# Fitting a minibinder to the helices of a DUF433 protein

An exposed helical surface poses an awkward chemical problem. Its aromatic and aliphatic side chains offer area to bury, but they lie among polar groups that give up water only at a cost. Our target, a bacterial DUF433 domain-containing protein, presents such a surface to an 81-residue minibinder. All structures and binding effects described here come from prediction, not measurement.

Target sequence: MHNNKILYNGLKIERTDHPHIVRVSGVGGGEPIIMGTRIMVRTIIEQYQMGSSVEEILWDYPNLTSAQVHDALSYYHDHKAEMDAILAQATYEYWQPVILQLGTHHAKTVSQ

Starting binder: QKPSKLEEKYLKQLIAKAKLVVEAFAKITDEKEKLEKIKDVVEKMPFSKNQGNEFKALVVELAKILIKGLSEEELEKELLQ

Computed backbone of the complex, before any changes:
Amino acid sequence: MHNNKILYNGLKIERTDHPHIVRVSGVGGGEPIIMGTRIMVRTIIEQYQMGSSVEEILWDYPNLTSAQVHDALSYYHDHKAEMDAILAQATYEYWQPVILQLGTHHAKTVSQ
Amino acid sequence: QKPSKLEEKYLKQLIAKAKLVVEAFAKITDEKEKLEKIKDVVEKMPFSKNQGNEFKALVVELAKILIKGLSEEELEKELLQ
């Protein structure tokens, strides 16, 4: 049974202009998610942009429907500025520790 | 482990901007002076709307690495392999 009160620990569901896409404060940092899940729209967009088909995404996320995956892709195109900012933040979070570590590793050869 | 295509694109944009910072110091030879002025150079550079303060902070860090002697080629090798 899909009981959103249990899944979201009673947290407030904020609907979007897309029937399958919602926001829940405290779930995915408040990012757009697929309703009835904790799967972020960003996660679907990342898989799709890396070359996964909708069919491959459904295989990897068997609790999702084709309608949900297509609605996440549609949400991206309707909210491109928002989603591009979210994706940029995620890529920043990927690189920030790596770049800082590299800087500390190589500082010894030059700053002496 | 390997960065995605989105992460690679972001890194290449960071490196391109960091190179421009280093190029702005063509008349400065003192390493400490360059390091002190990085943020001023970054503040004067053009950035697209998707390249906000967090992006600029990483540009600063990469510029420091390049100024301290790691080449762009070595930087890409370290981060993209």

Initially, the binder's N-terminal loop and helix 1 meet target Glu46 and the stretch from Thr91 to Trp95. Helices 3 and 4 extend the contact toward target His106. Each candidate is built on, and compared with, the best design so far, called the incumbent.

## L6Y and E54L

Bearing L6Y and E54L, the binder is predicted to bind far less strongly. In the incumbent, binder Leu6 in helix 1 lies against target Glu46, and binder Glu54 in helix 3 against target Tyr92. The candidate enlarges one side chain and removes the other's charge. It has no reliable pose, so we cannot apportion blame.

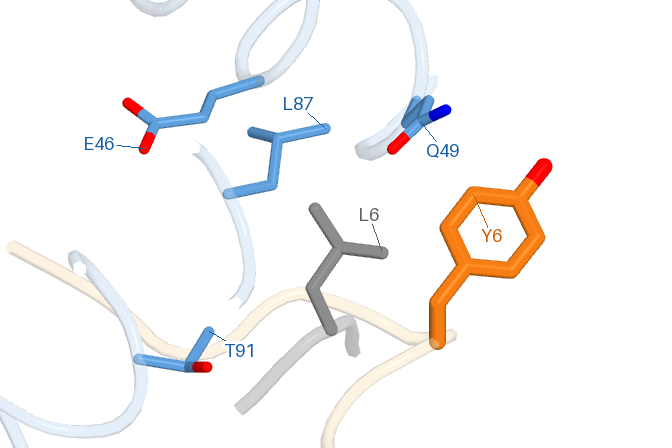
L6Y overlaid on the incumbent's pose near target Glu46, Gln49, Leu87 and Thr91, with the old side chain gray, the new orange and target residues blue. The close-ups each come from a single predicted structure, whose polar contacts are dashed; a bond that most other predictions lack is treated as absent in the text.

## E7Q and E61G

If E7Q and E61G are applied, predicted binding goes up. Binder Glu7 packs against target Tyr94 and Trp95. Gln7 keeps the backbone hydrogen bond to Trp95, packs against target Thr91 and donates a hydrogen bond to target Ala90's backbone, which a carboxylate cannot do. In helix 3, Gly61 gives up contact with target Leu100, while elsewhere binder Lys9 reaches target Met50. The amide may help, but neither mutation is isolated. Both carry forward.

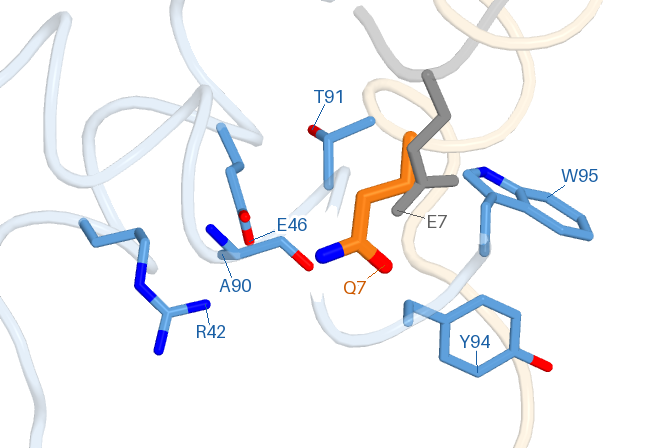
E7Q with target Glu46, Ala90, Thr91, Tyr94 and Trp95.

## E54L and F55Y

On the matter of E54L and F55Y, predicted binding suffers badly. Binder Glu54 and Phe55 both rest on target Ala88, also touching target Tyr92 and Thr91 respectively. Tyrosine's hydroxyl may lack room or a partner here, though no trustworthy pose emerges to check this.

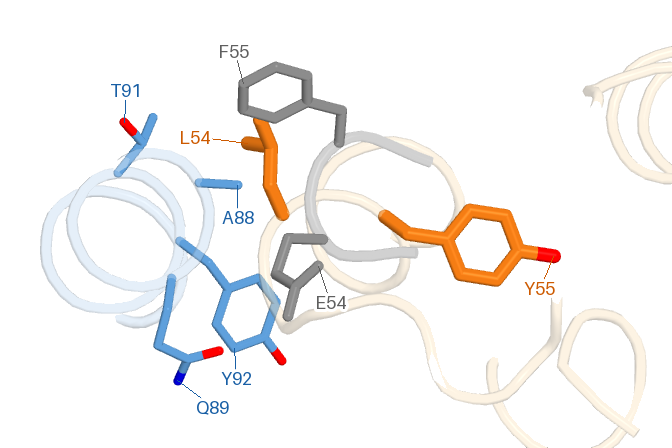
E54L and F55Y overlaid on the incumbent's pose, near target Ala88, Thr91 and Tyr92.

## S48P and F55Y

With S48P and F55Y, the binder is expected to bind much less strongly, and its placement is uncertain. Binder Ser48 makes no lasting target contact, although proline could distort its loop. The recurrence of F55Y suggests that target Ala88 and Thr91 prefer an unsubstituted ring.

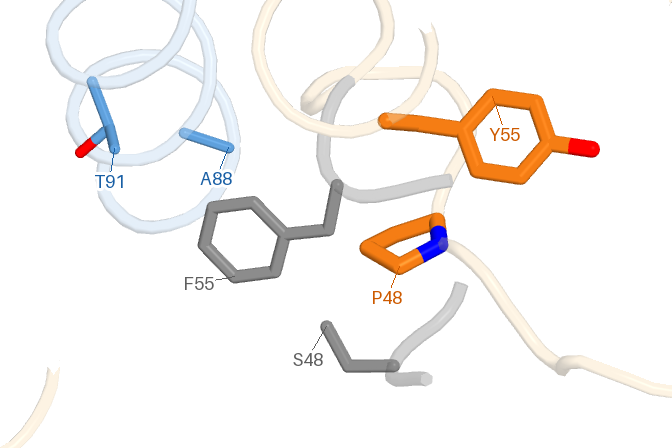
F55Y and S48P overlaid on the incumbent's pose, with target Ala88 and Thr91.

## L6Y and L58I

If L6Y and L58I are introduced, computed binding falls sharply, leaving no dependable pose. Binder Leu6 now touches target Glu46 and Met50, while Leu58 in helix 3 nestles among target Thr91, Tyr92, Trp95 and Gln96. Isoleucine branches nearer the backbone and may fit poorly, but L6Y confounds that reading.

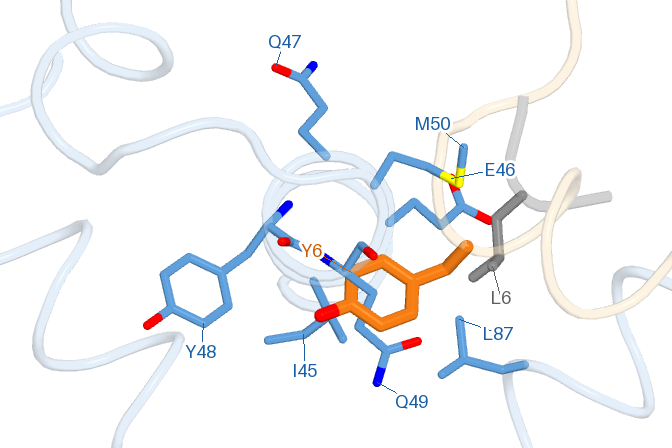
L6Y overlaid on the incumbent's pose, near target Glu46, Gln49, Met50 and Leu87.

## S4D and L58M

For S4D and L58M, predicted binding worsens greatly, with no credible pose. Binder Ser4, in the N-terminal loop, grazes target Glu46, which could repel an aspartate. Methionine keeps binder position 58 nonpolar but changes its shape beside target Trp95. Either could matter.

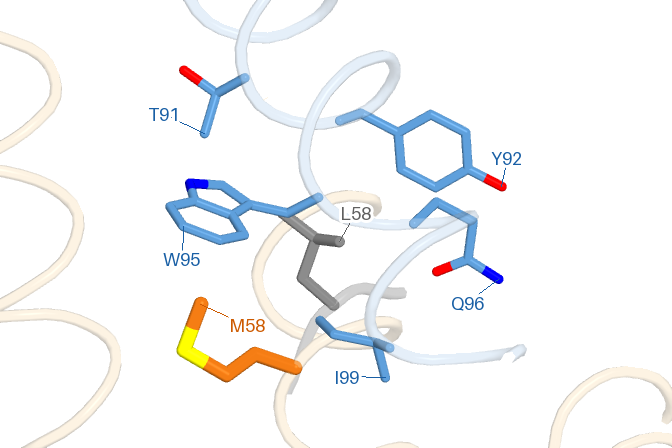
L58M overlaid on the incumbent's pose, among target Thr91, Tyr92, Trp95, Gln96 and Ile99.

## L6Y and K19S

Carrying L6Y and K19S, the binder is modelled to bind far more weakly and cannot be placed reliably. Binder Lys19 in helix 1 has no persistent target contact. Suspicion therefore falls on fitting tyrosine beside target Glu46 and Met50 with its present binder neighbours, although serine could also weaken the helix.

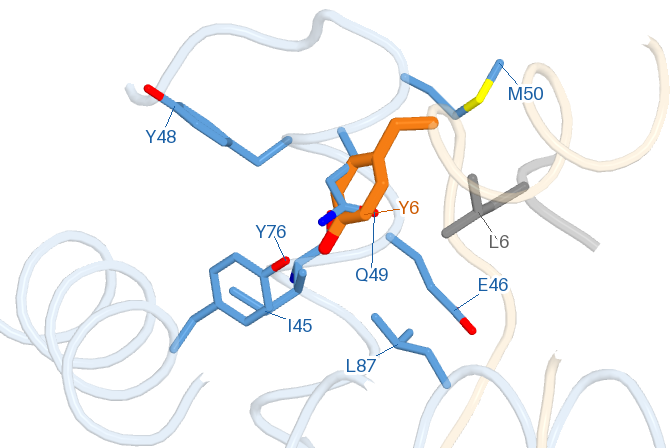
L6Y overlaid on the incumbent's pose, near target Ile45, Glu46, Gln49 and Met50.

## Q7M, E8W, L11I and E78W

If Q7M, E8W, L11I and E78W are combined, expected binding drops steeply. Methionine cannot reproduce binder Gln7's hydrogen bond to target Ala90. The other mutations alter binder Glu8 and Leu11, beside target Trp95, and Glu78 in helix 4, against target Leu102. Added nonpolar bulk offers no evident benefit, and without a firm pose the cause stays open.

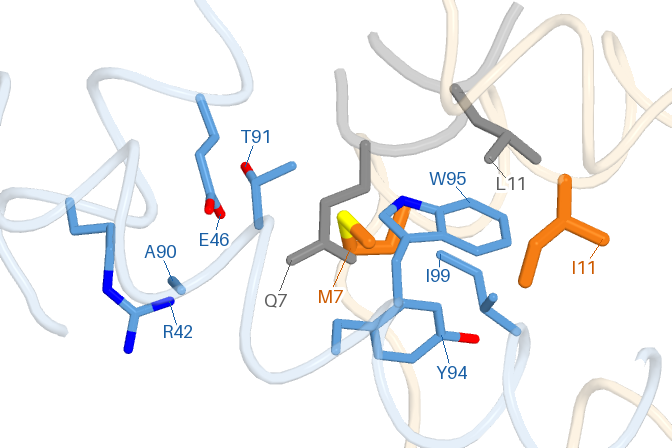
Q7M and L11I with target Ala90, Thr91, Tyr94, Trp95 and Ile99.

## K2P, K5E, L6Y and Y10V

As for K2P, K5E, L6Y and Y10V, predicted binding improves. Binder Tyr6 keeps leucine's contacts with target Glu46 and Met50 and adds Gln49 and Leu87. Binder Val10 still meets target Thr91, Glu5 still meets Met50, and Pro2, like the lysine, only brushes Tyr94. Binder Ser4 gains a hydrogen bond to target Glu46, while Gln7 loses its bond to Ala90.

Why is tyrosine accepted now? Positions 6 and 10 lie a helical turn apart, so shrinking Tyr10 plausibly makes room, though no candidate tests that pair alone. All four mutations enter the incumbent.

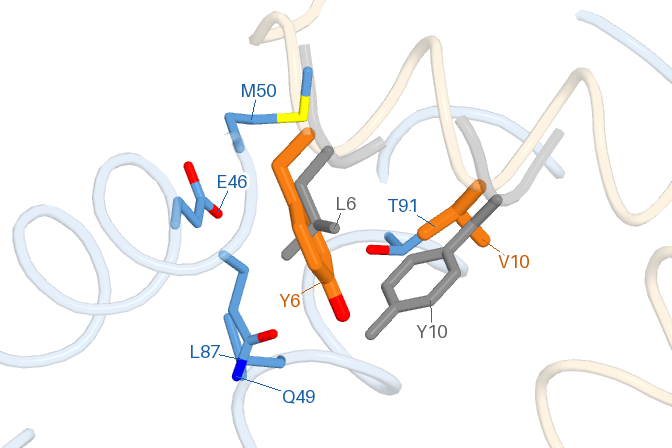
L6Y and Y10V with target Glu46, Gln49, Met50, Leu87 and Thr91.

## Q7I and E54Y

Bearing Q7I and E54Y, the binder is predicted to hold the target much less tightly. Binder Gln7 touches target Thr91, Tyr94 and Trp95, and Glu54 touches Ala88 and Tyr92. The pose shifts, and neither replacement keeps a stable contact. These positions may suit flexible polar chains better than branched or aromatic ones.

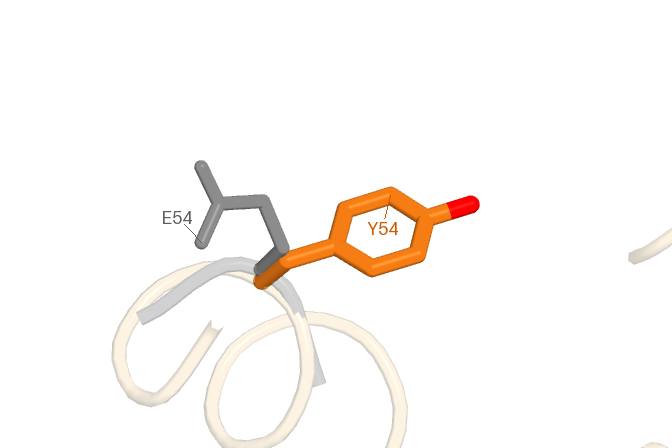
E54Y with the old binder overlaid on the new pose and no target residue close enough to draw.

## E5Y and E74D

If E5Y and E74D are made, predicted binding declines heavily, with no convincing pose. Binder Glu5 lies against target Met50, while Glu74 in helix 4 makes no regular contact. An aromatic ring can pair well with methionine, so the contacts leave this loss unexplained.

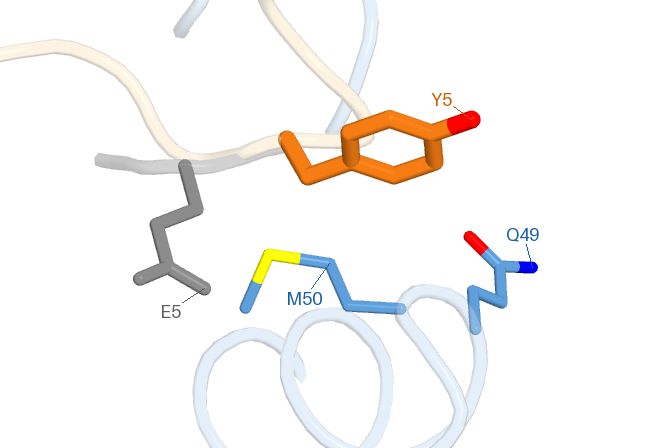
E5Y beside target Gln49 and Met50.

## Q7N, L11I, F55L and L80A

On the matter of Q7N, L11I, F55L and L80A, computed binding suffers severely and the pose is unresolved. Binder Gln7, Leu11 and Leu80 all meet target Trp95, while Phe55 covers target Ala88 and Thr91. Each is shortened or reshaped, so lost packing is a reasonable inference.

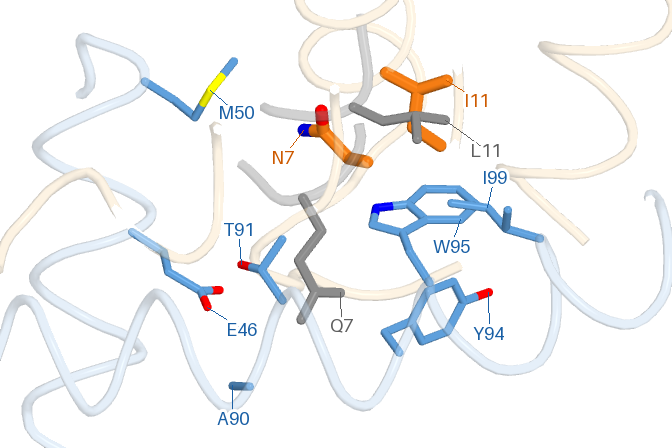
Q7N and L11I overlaid on the incumbent's pose, near target Thr91, Tyr94 and Trp95.

## P3Y, Q7L, E8W and L62W

With P3Y, Q7L, E8W and L62W, the binder is expected to bind far less strongly. Binder Pro3 and Gln7 contact target Tyr94 and Trp95, Glu8 skims Trp95, and Leu62 in helix 3 meets target Ile99. The new rings may crowd these surfaces, but no reliable pose shows how.

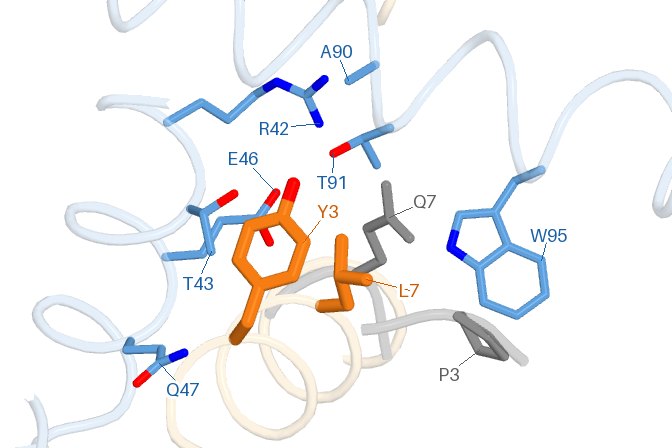
Q7L and P3Y overlaid on the incumbent's pose, near target Glu46, Ala90, Thr91 and Trp95.

## Y6S and L75M

If Y6S and L75M are applied, modelled binding goes down sharply. Binder Ser6 loses tyrosine's contacts with target Glu46, Gln49 and Leu87 and scarcely reaches Met50. Binder Ser4's hydrogen bond to Glu46 also disappears. Binder position 75, in helix 4, only grazes target Leu102 either way, making the missing ring the likelier cause.

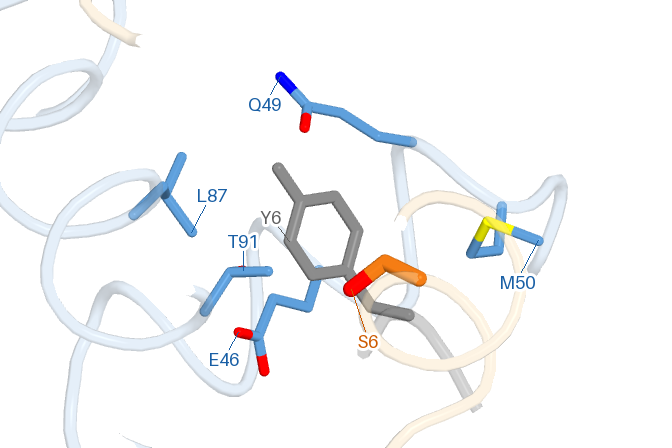
Y6S with target Glu46, Gln49, Met50, Leu87 and Thr91.

## N50E and A57E

For N50E and A57E, predicted binding deteriorates greatly. Binder Asn50, in a loop, touches target Ala81, and Ala57 in helix 3 touches target Tyr92. The pose moves, and neither glutamate holds a contact. Burying carboxylates, or bringing one near target Asp84, may be too costly.

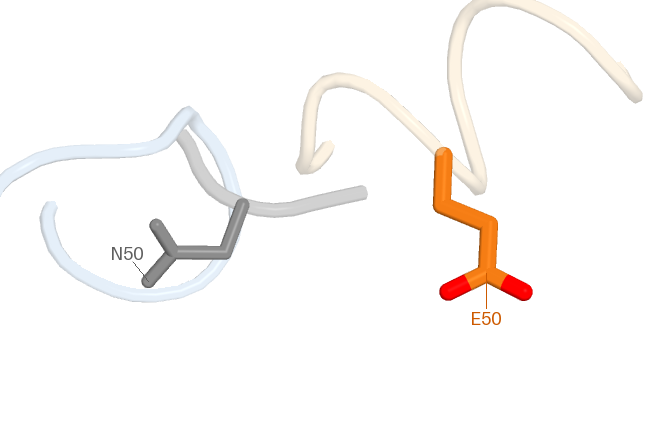
N50E with the old binder overlaid on the new pose and no target residue within drawing range.

## S4T and E8K

Bearing S4T and E8K, the binder is predicted to bind more strongly. Binder Thr4 keeps serine's hydrogen bond to target Glu46 and adds packing against it, plausibly through its methyl group. Binder Lys8, like glutamate, only skims target Trp95, though the charge reversal could contribute. Elsewhere, binder Leu58 gains target Ile99 while Ala57 leaves Tyr92. Both mutations are kept.

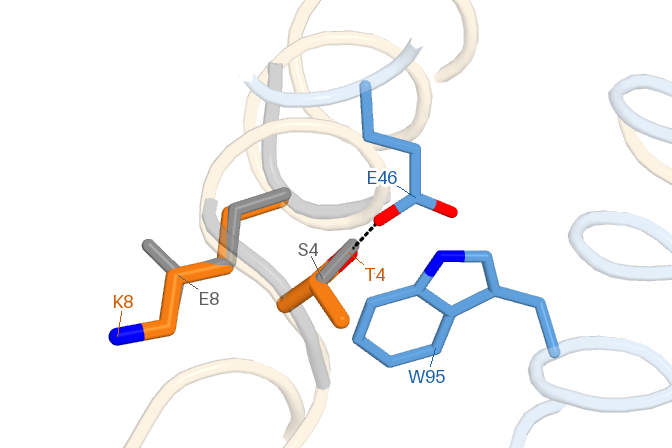
S4T and E8K with target Glu46 and Trp95.

## The resulting design

The overall best carries K2P, S4T, K5E, L6Y, E7Q, E8K, Y10V and E61G. It is predicted to bind far better than the starting binder, with a confidently modelled interface.

Final binder: QPPTEYQKKVLKQLIAKAKLVVEAFAKITDEKEKLEKIKDVVEKMPFSKNQGNEFKALVVGLAKILIKGLSEEELEKELLQ

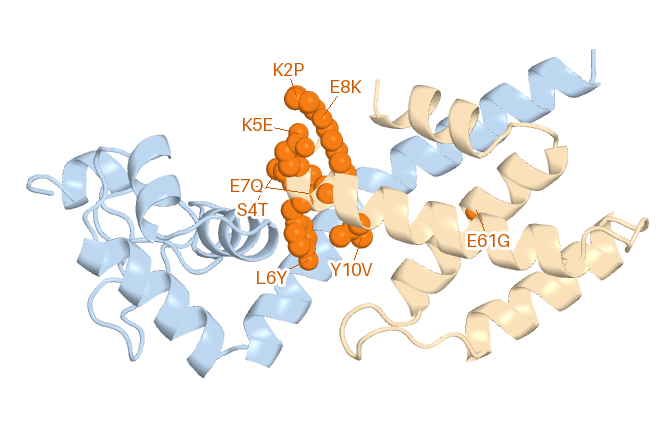
The final complex, with the target pale blue, the binder pale orange and side chains that differ from the start as orange spheres.

## What this target wants

Because mutations always come in groups, single-position preferences remain inferences. Around target Glu46, Gln49, Met50 and Leu87, the predictions favor a small hydroxyl side chain at binder position 4 and tyrosine at 6, accompanied by a compact residue at 10. Beside target Thr91, Tyr94 and Trp95, they favor glutamine at binder position 7.

They also favor preserving the nonpolar contacts: binder Pro3, Leu11 and Leu80 against target Trp95, Phe55 and Leu58 around Tyr92, Leu62 and Leu79 against Ile99, and Ile65 against Leu102. Binder Glu54 is best left against target Tyr92.

The predictions disfavor candidates with tyrosine at both 6 and 10, serine at 6, reshaped side chains at 55 or 58, new carboxylates at 4, 50 or 57, or extra aromatic bulk scattered along the interface.